# Side-chain changes in an antibody Fv directed at arsenate reductase

A lone tryptophan, carried on a helix, distinguished the arsenate reductase site addressed by this antibody Fv. The site also took in neighbouring strands, loops and helices. All structures and effects described here were predicted, and none rests on a binding measurement.

Target sequence: MSFQIVGLKRCSTCVKAKKWLEAQGYEVLMIDVREQVPSAEQLTTWAAALGWDKLINKASQTWRQLDDSAKVLNSEADHIALIQAHPSVMKRPLLIYPGGFKLGFSEASYQEFVT

Starting design: VH: QVQLVQSGAEVKKPGASVKLSCKASGYTFTEKNIHWVRQAPGQSLEWLGWISPKYDKTQYSQKFQDRVTITRDTSARTSYMELSSLRSGDTAVYFCARLSDGDGVGTFGYWGKGTLVTVSS VL: DIQMTQSPDSLAVSLGERATINCKSSQSLPASLILGPFLAWYQQKPGQPPKVLIYWASTRASGVPDRFSASGSGTDFTLTISSLQAADVAVYYCHQVSVKSLTFGQGTKVEIK

Numbering ran sequentially along each chain, without an antibody scheme. Initially, the heavy chain covered target E22 to E27, while the light chain met target F3, Q4, Q36, Q42, W46, Y97 and the C-terminus. Each trial was built on the current lead and compared with it.

## Trial 1: heavy H to L at position 35 and Y to F at position 55

These two changes were predicted to weaken binding. Heavy H35 in CDR-H1 had grazed target E27, and heavy Y55 in CDR-H2 had rested on target E22 and A23. Both replacements removed polar groups, but the variant could not be placed reliably, leaving the cause open.

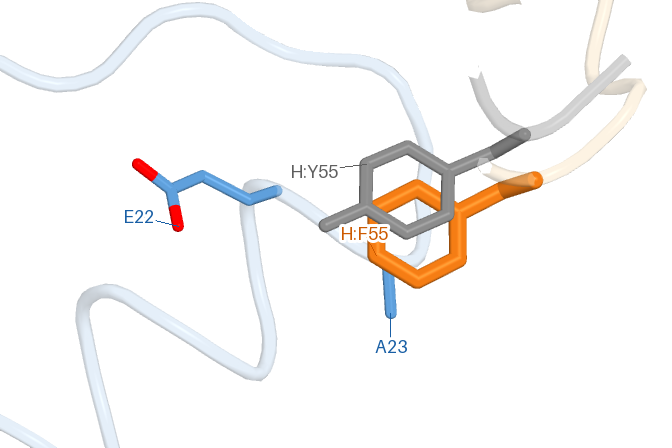
Heavy Y to F at position 55 beside target E22 and A23, with the old side chain gray, the new one orange and target residues blue. These views use one predicted model apiece and draw its polar contacts as dashes; the text counts only contacts that most of the models share.

## Trial 2: heavy S to Y at position 52, Y to F at 55 and L to M at 99; light V to W at 99

The four changes scored far below the current lead, with no dependable pose. Heavy S52 had lain against target G25, and light V99 against target F3 and Y97. Large rings may have crowded these contacts, although neither was tested alone.

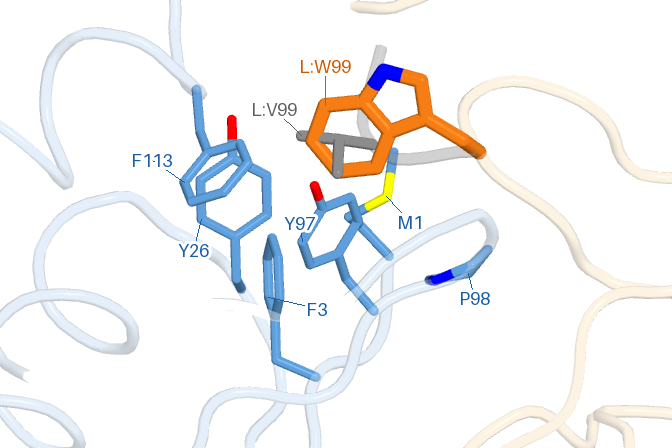
Light V to W at position 99 among target F3, Y26, Y97 and F113.

## Trial 3: heavy G to S at position 106; light F to M at 38, V to W at 97 and V to M at 99

This combination ranked lower. Light F38 had touched target Q4, light V97 had brushed target M1 and P98, and heavy G106 had lacked a steady partner. Enlarging two CDR-L3 valines may have hindered the fit, but the complex was too uncertain to tell.

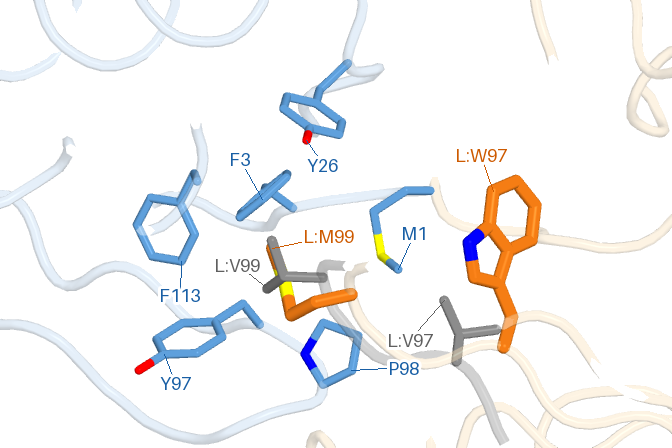
Light V to M at position 99 and V to W at position 97 near target M1, F3 and P98.

## Trial 4: heavy K to R at position 57; light L to I at position 33

The predicted effect of these conservative changes was negative. Heavy R57 still met target Q24, and light I33 still met target Q42 and W46, so the contacts did not explain the loss.

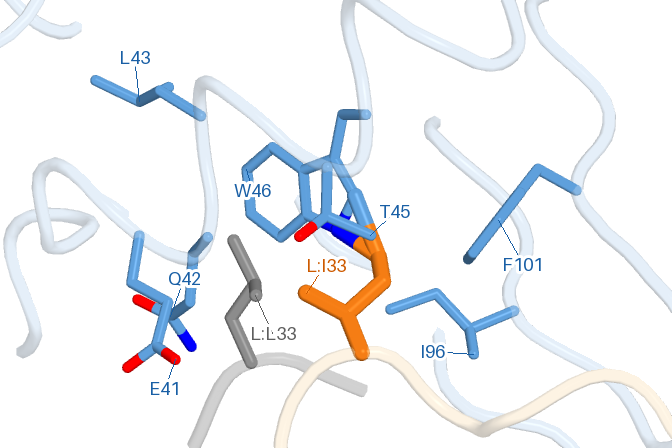
Light L to I at position 33 beside target Q42 and W46.

## Trial 5: light I to F at position 34

Phenylalanine at this CDR-L1 position was predicted to strengthen binding and was carried forward. Light I34 had contacted target Q36, whereas F34 lay against target I31 and Q42. The broader ring plausibly covered more nonpolar surface, outweighing a lost hydrogen bond between light K100 and the target T115 backbone.

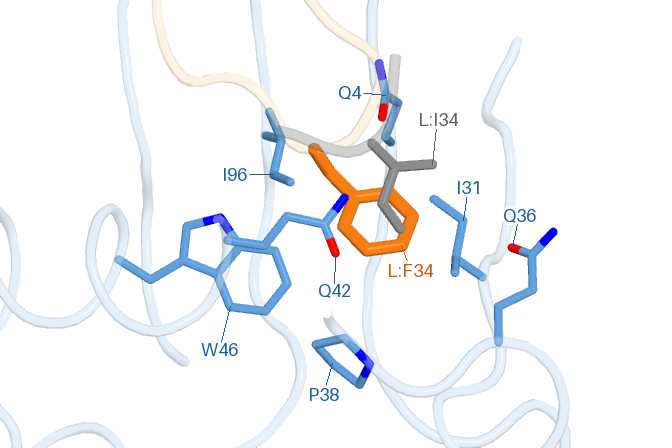
Light I to F at position 34 near target I31, Q36 and Q42, with the old binder laid onto the new pose.

## Trial 6: light F to W at position 38

Tryptophan here scored about level with the current lead and was not kept. The larger ring retained target Y97 and P98 and exchanged Q4 for I96, while light P30 gained target G99. Gains and losses apparently balanced.

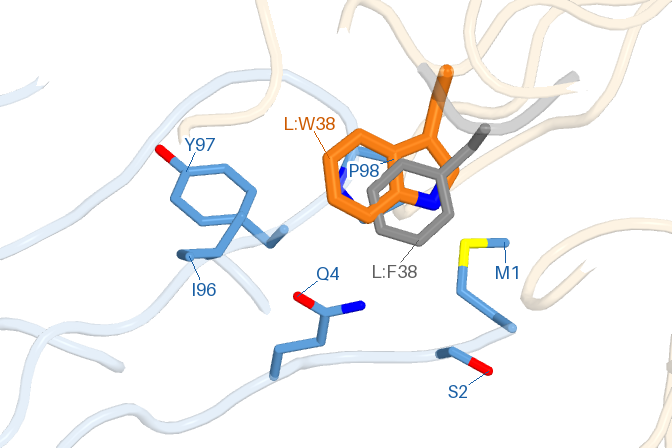
Light F to W at position 38 near target Q4, I96, Y97 and P98.

## Trial 7: heavy S to F at position 52; light F to L at position 34

This pair ranked far lower and gave no trustworthy pose. It removed the ring lying on target I31 and Q42 and added one beside target G25. As in trial 2, an aromatic at heavy position 52 accompanied a large loss, suggesting limited room there.

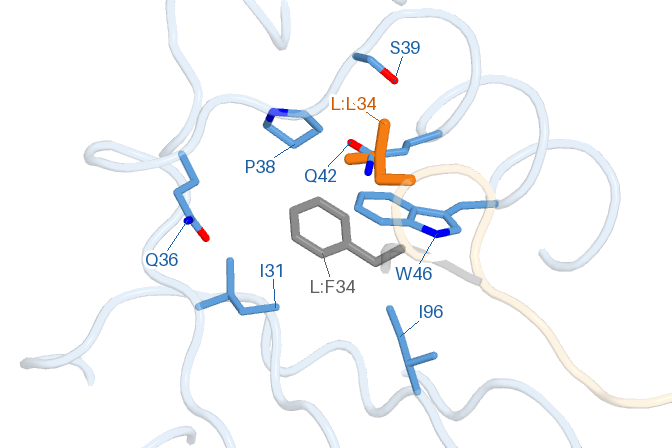
Light F to L at position 34 near target I31 and Q42, with the variant laid onto the earlier pose.

## Trial 8: heavy W to F at position 50 and Y to F at 55; light P to L at 30 and V to W at 99

Together these changes scored below the current lead. Heavy F50 traded target Y26 for M1, heavy F55 kept the same partners, and light L30 lost the proline's contact with target P98. Light W99 reached target V114 but gave up P98 and F113. New contacts elsewhere with target M1 and E27 evidently did not compensate.

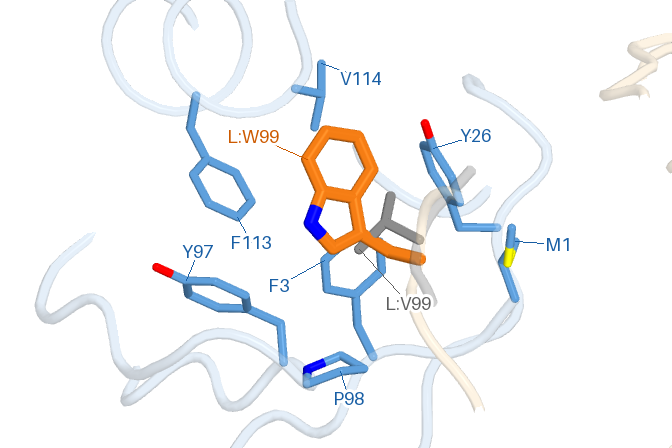
Light V to W at position 99 among target F3, Y97, F113 and V114.

## Trial 9: heavy Y to W at position 55

This single CDR-H2 change was predicted to weaken binding. Both rings rested on target E22 and A23, and light K100 gained a hydrogen bond to the target E112 backbone. The contacts offered no clear reason for the decline.

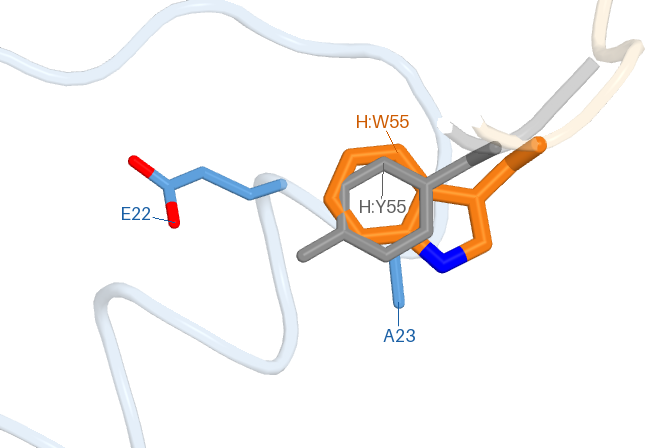
Heavy Y to W at position 55 beside target E22 and A23.

## Trial 10: light L to F at position 35 and S to A at position 98

The two light changes ranked lower. Light L35 had sat against target I31, whereas F35 only skimmed that area. Light A98 gained a backbone hydrogen bond to target S2, which may have been too little to offset the looser packing.

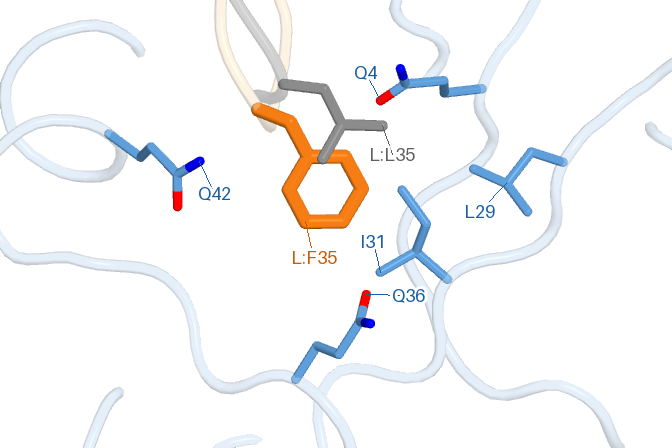
Light L to F at position 35 near target L29, I31 and Q42.

## Trial 11: light L to S at position 33

Serine here had a negative predicted effect. Light L33 was nestled against target I96 in the current lead, but S33 scarcely reached I96 or F101. The small polar side chain probably sacrificed useful hydrophobic contact.

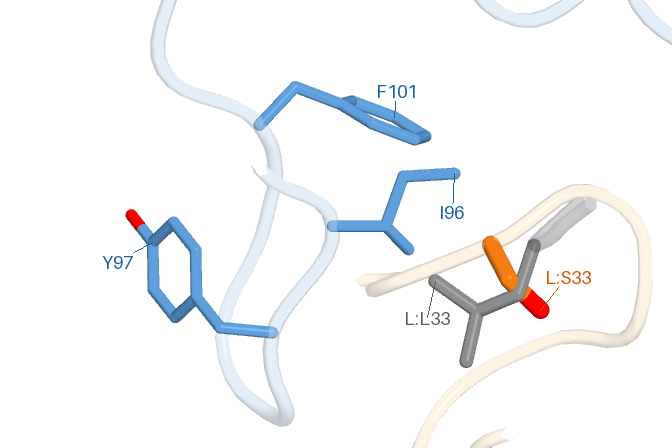
Light L to S at position 33 near target I96 and F101.

## Trial 12: heavy Q to T at position 59

Threonine at this CDR-H2 position scored below the current lead. Heavy Q59 had formed a hydrogen bond with target Y26, whereas T59 made no lasting contact, presumably because it was too short.

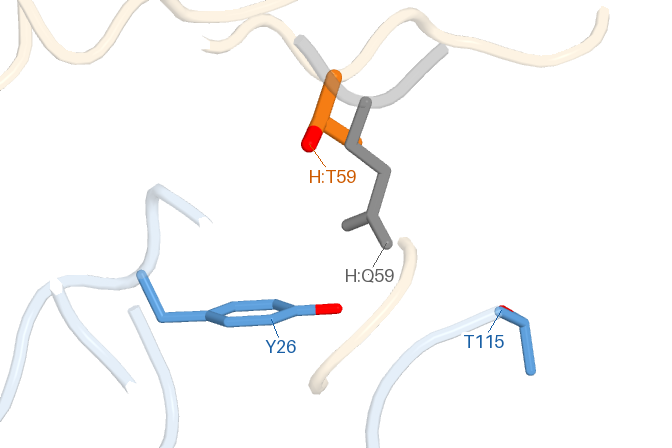
Heavy Q to T at position 59 near target Y26 and T115.

## Trial 13: heavy Y to W at position 55 and V to F at 105; light F to W at 38 and S to G at 98

The four changes ranked higher and were all carried forward. In CDR-H3, heavy V105 had merely grazed target M1, but F105 spread across target S2, Q4, E27, V28 and L29. Heavy W55 added a hydrogen bond to the target E22 backbone, light W38 added target S2, and light G98 remained peripheral. Heavy K32 gained target E27, while heavy K57 lost target G25.

Neither tryptophan had helped alone. The new ring across the target strands was therefore a plausible source of the gain, although no variant isolated it.

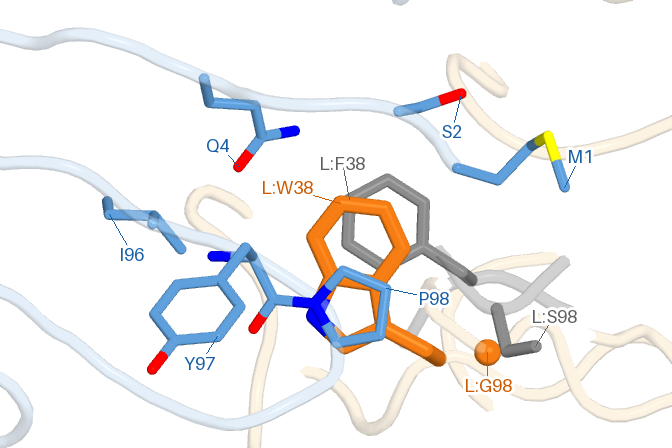
Light F to W at position 38 and S to G at position 98 near target M1, S2, Q4 and P98.

## Trial 14: light L to S at position 33

On this background, serine left predicted binding essentially unchanged and was not adopted. Light L33 now only brushed target Q42, and S33 was similarly detached, while light F34 gained contacts with target V6, Q42 and W46. Unlike in trial 11, the leucine apparently had little packing to lose.

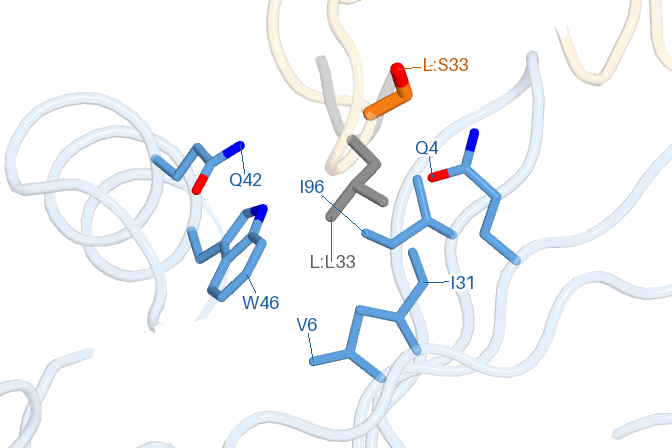
Light L to S at position 33 near target Q4, Q42 and I96.

## Trial 15: heavy N to H at position 33 and W to H at 55; light L to Y at 35 and K to Y at 100

This set scored far below the current lead and could not be positioned with confidence. Heavy N33 had formed hydrogen bonds with target G25 and E27, and heavy W55 with target E22, whereas the two light residues had made little or no contact. Disturbing those bonds was one possible cause.

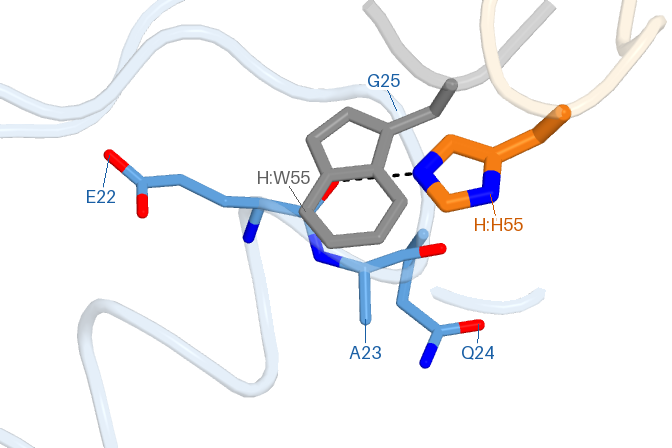
Heavy W to H at position 55 beside target E22 to G25.

## Trial 16: light L to F at position 33 and W to L at position 38

These CDR-L1 changes were predicted to strengthen binding, and both were kept. Where light L33 had hardly engaged, F33 settled among target V6, I31, Q36, Q42 and W46, with backbone hydrogen bonds to Q4 and Q42. Light L38 surrendered most of the tryptophan's contacts, and heavy F105 lost target E27 and V28. Filling the partly hydrophobic patch probably outweighed these losses, though the two changes were not separated.

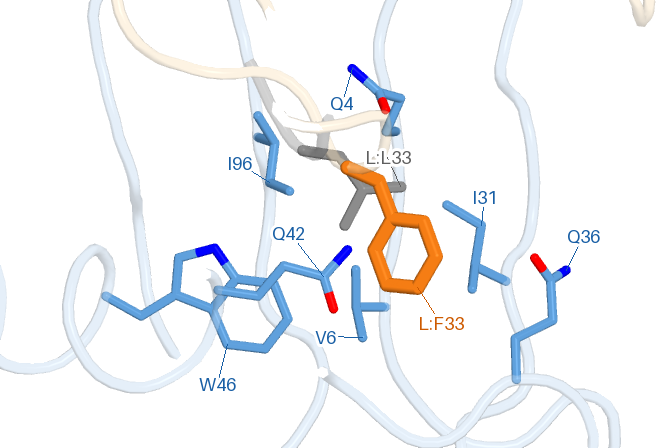
Light L to F at position 33 among target V6, I31, Q42 and W46.

## Trial 17: heavy L to S at position 99 and G to S at 106; light V to M at 97 and L to F at 102

The predicted effect of these changes was strongly negative. The pose shifted, light positions 97 and 102 both released target M1, and heavy K32 lost its salt bridge to target E27. New contacts, including a hydrogen bond from heavy S99 to target E27, seemed a poor exchange for that packing and charge pairing.

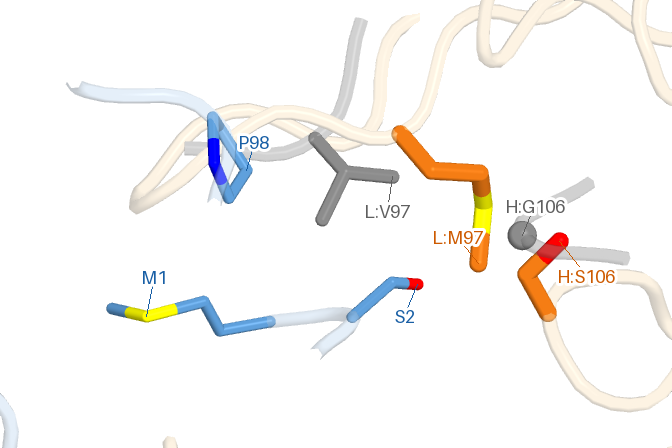
Light V to M at position 97 and heavy G to S at position 106 near target M1, S2 and P98.

## The final design and the target's preferences

The best design came from trial 16 and ranked far higher than the start, with a confidently predicted interface. It carried heavy W55 and F105 and light F33, F34, L38 and G98.

Final design: VH: QVQLVQSGAEVKKPGASVKLSCKASGYTFTEKNIHWVRQAPGQSLEWLGWISPKWDKTQYSQKFQDRVTITRDTSARTSYMELSSLRSGDTAVYFCARLSDGDGFGTFGYWGKGTLVTVSS VL: DIQMTQSPDSLAVSLGERATINCKSSQSLPASFFLGPLLAWYQQKPGQPPKVLIYWASTRASGVPDRFSASGSGTDFTLTISSLQAADVAVYYCHQVGVKSLTFGQGTKVEIK

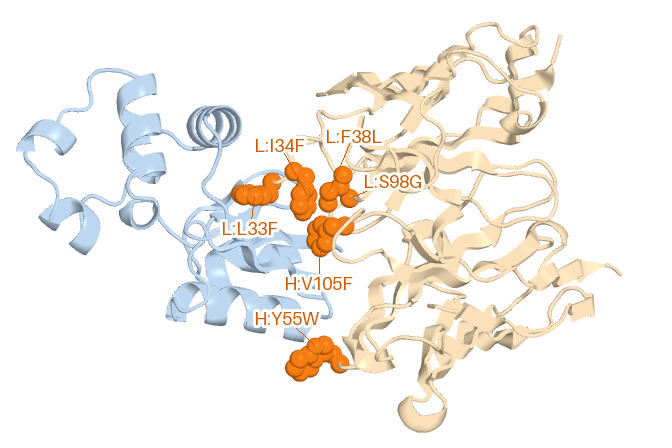
The final complex, with the target pale blue, the binder pale orange and side chains differing from the start as orange spheres.

The predictions favored phenylalanine where a ring could reach nonpolar target surface: light position 33 against target V6, I31 and W46, and light 34 and heavy 105 near target L29. They also favored retaining aliphatic side chains in CDR-L3, with light V97 and L102 on target M1 and light V99 on target Y97, P98 and F113.

Along target E22 to E27, the preferred heavy chain combined a positive charge at K32, hydrogen bonding at N33, a small residue at S52, and rings at W50 and W55, the last favored only in combination. Heavy Q59 was preferred to threonine, although its bond to target Y26 was not among the final contacts.

The predictions argued against aromatics at heavy position 52, larger residues at light positions 97 and 99, and disruption of the polar contacts around target E27, though these warnings all came from combined changes.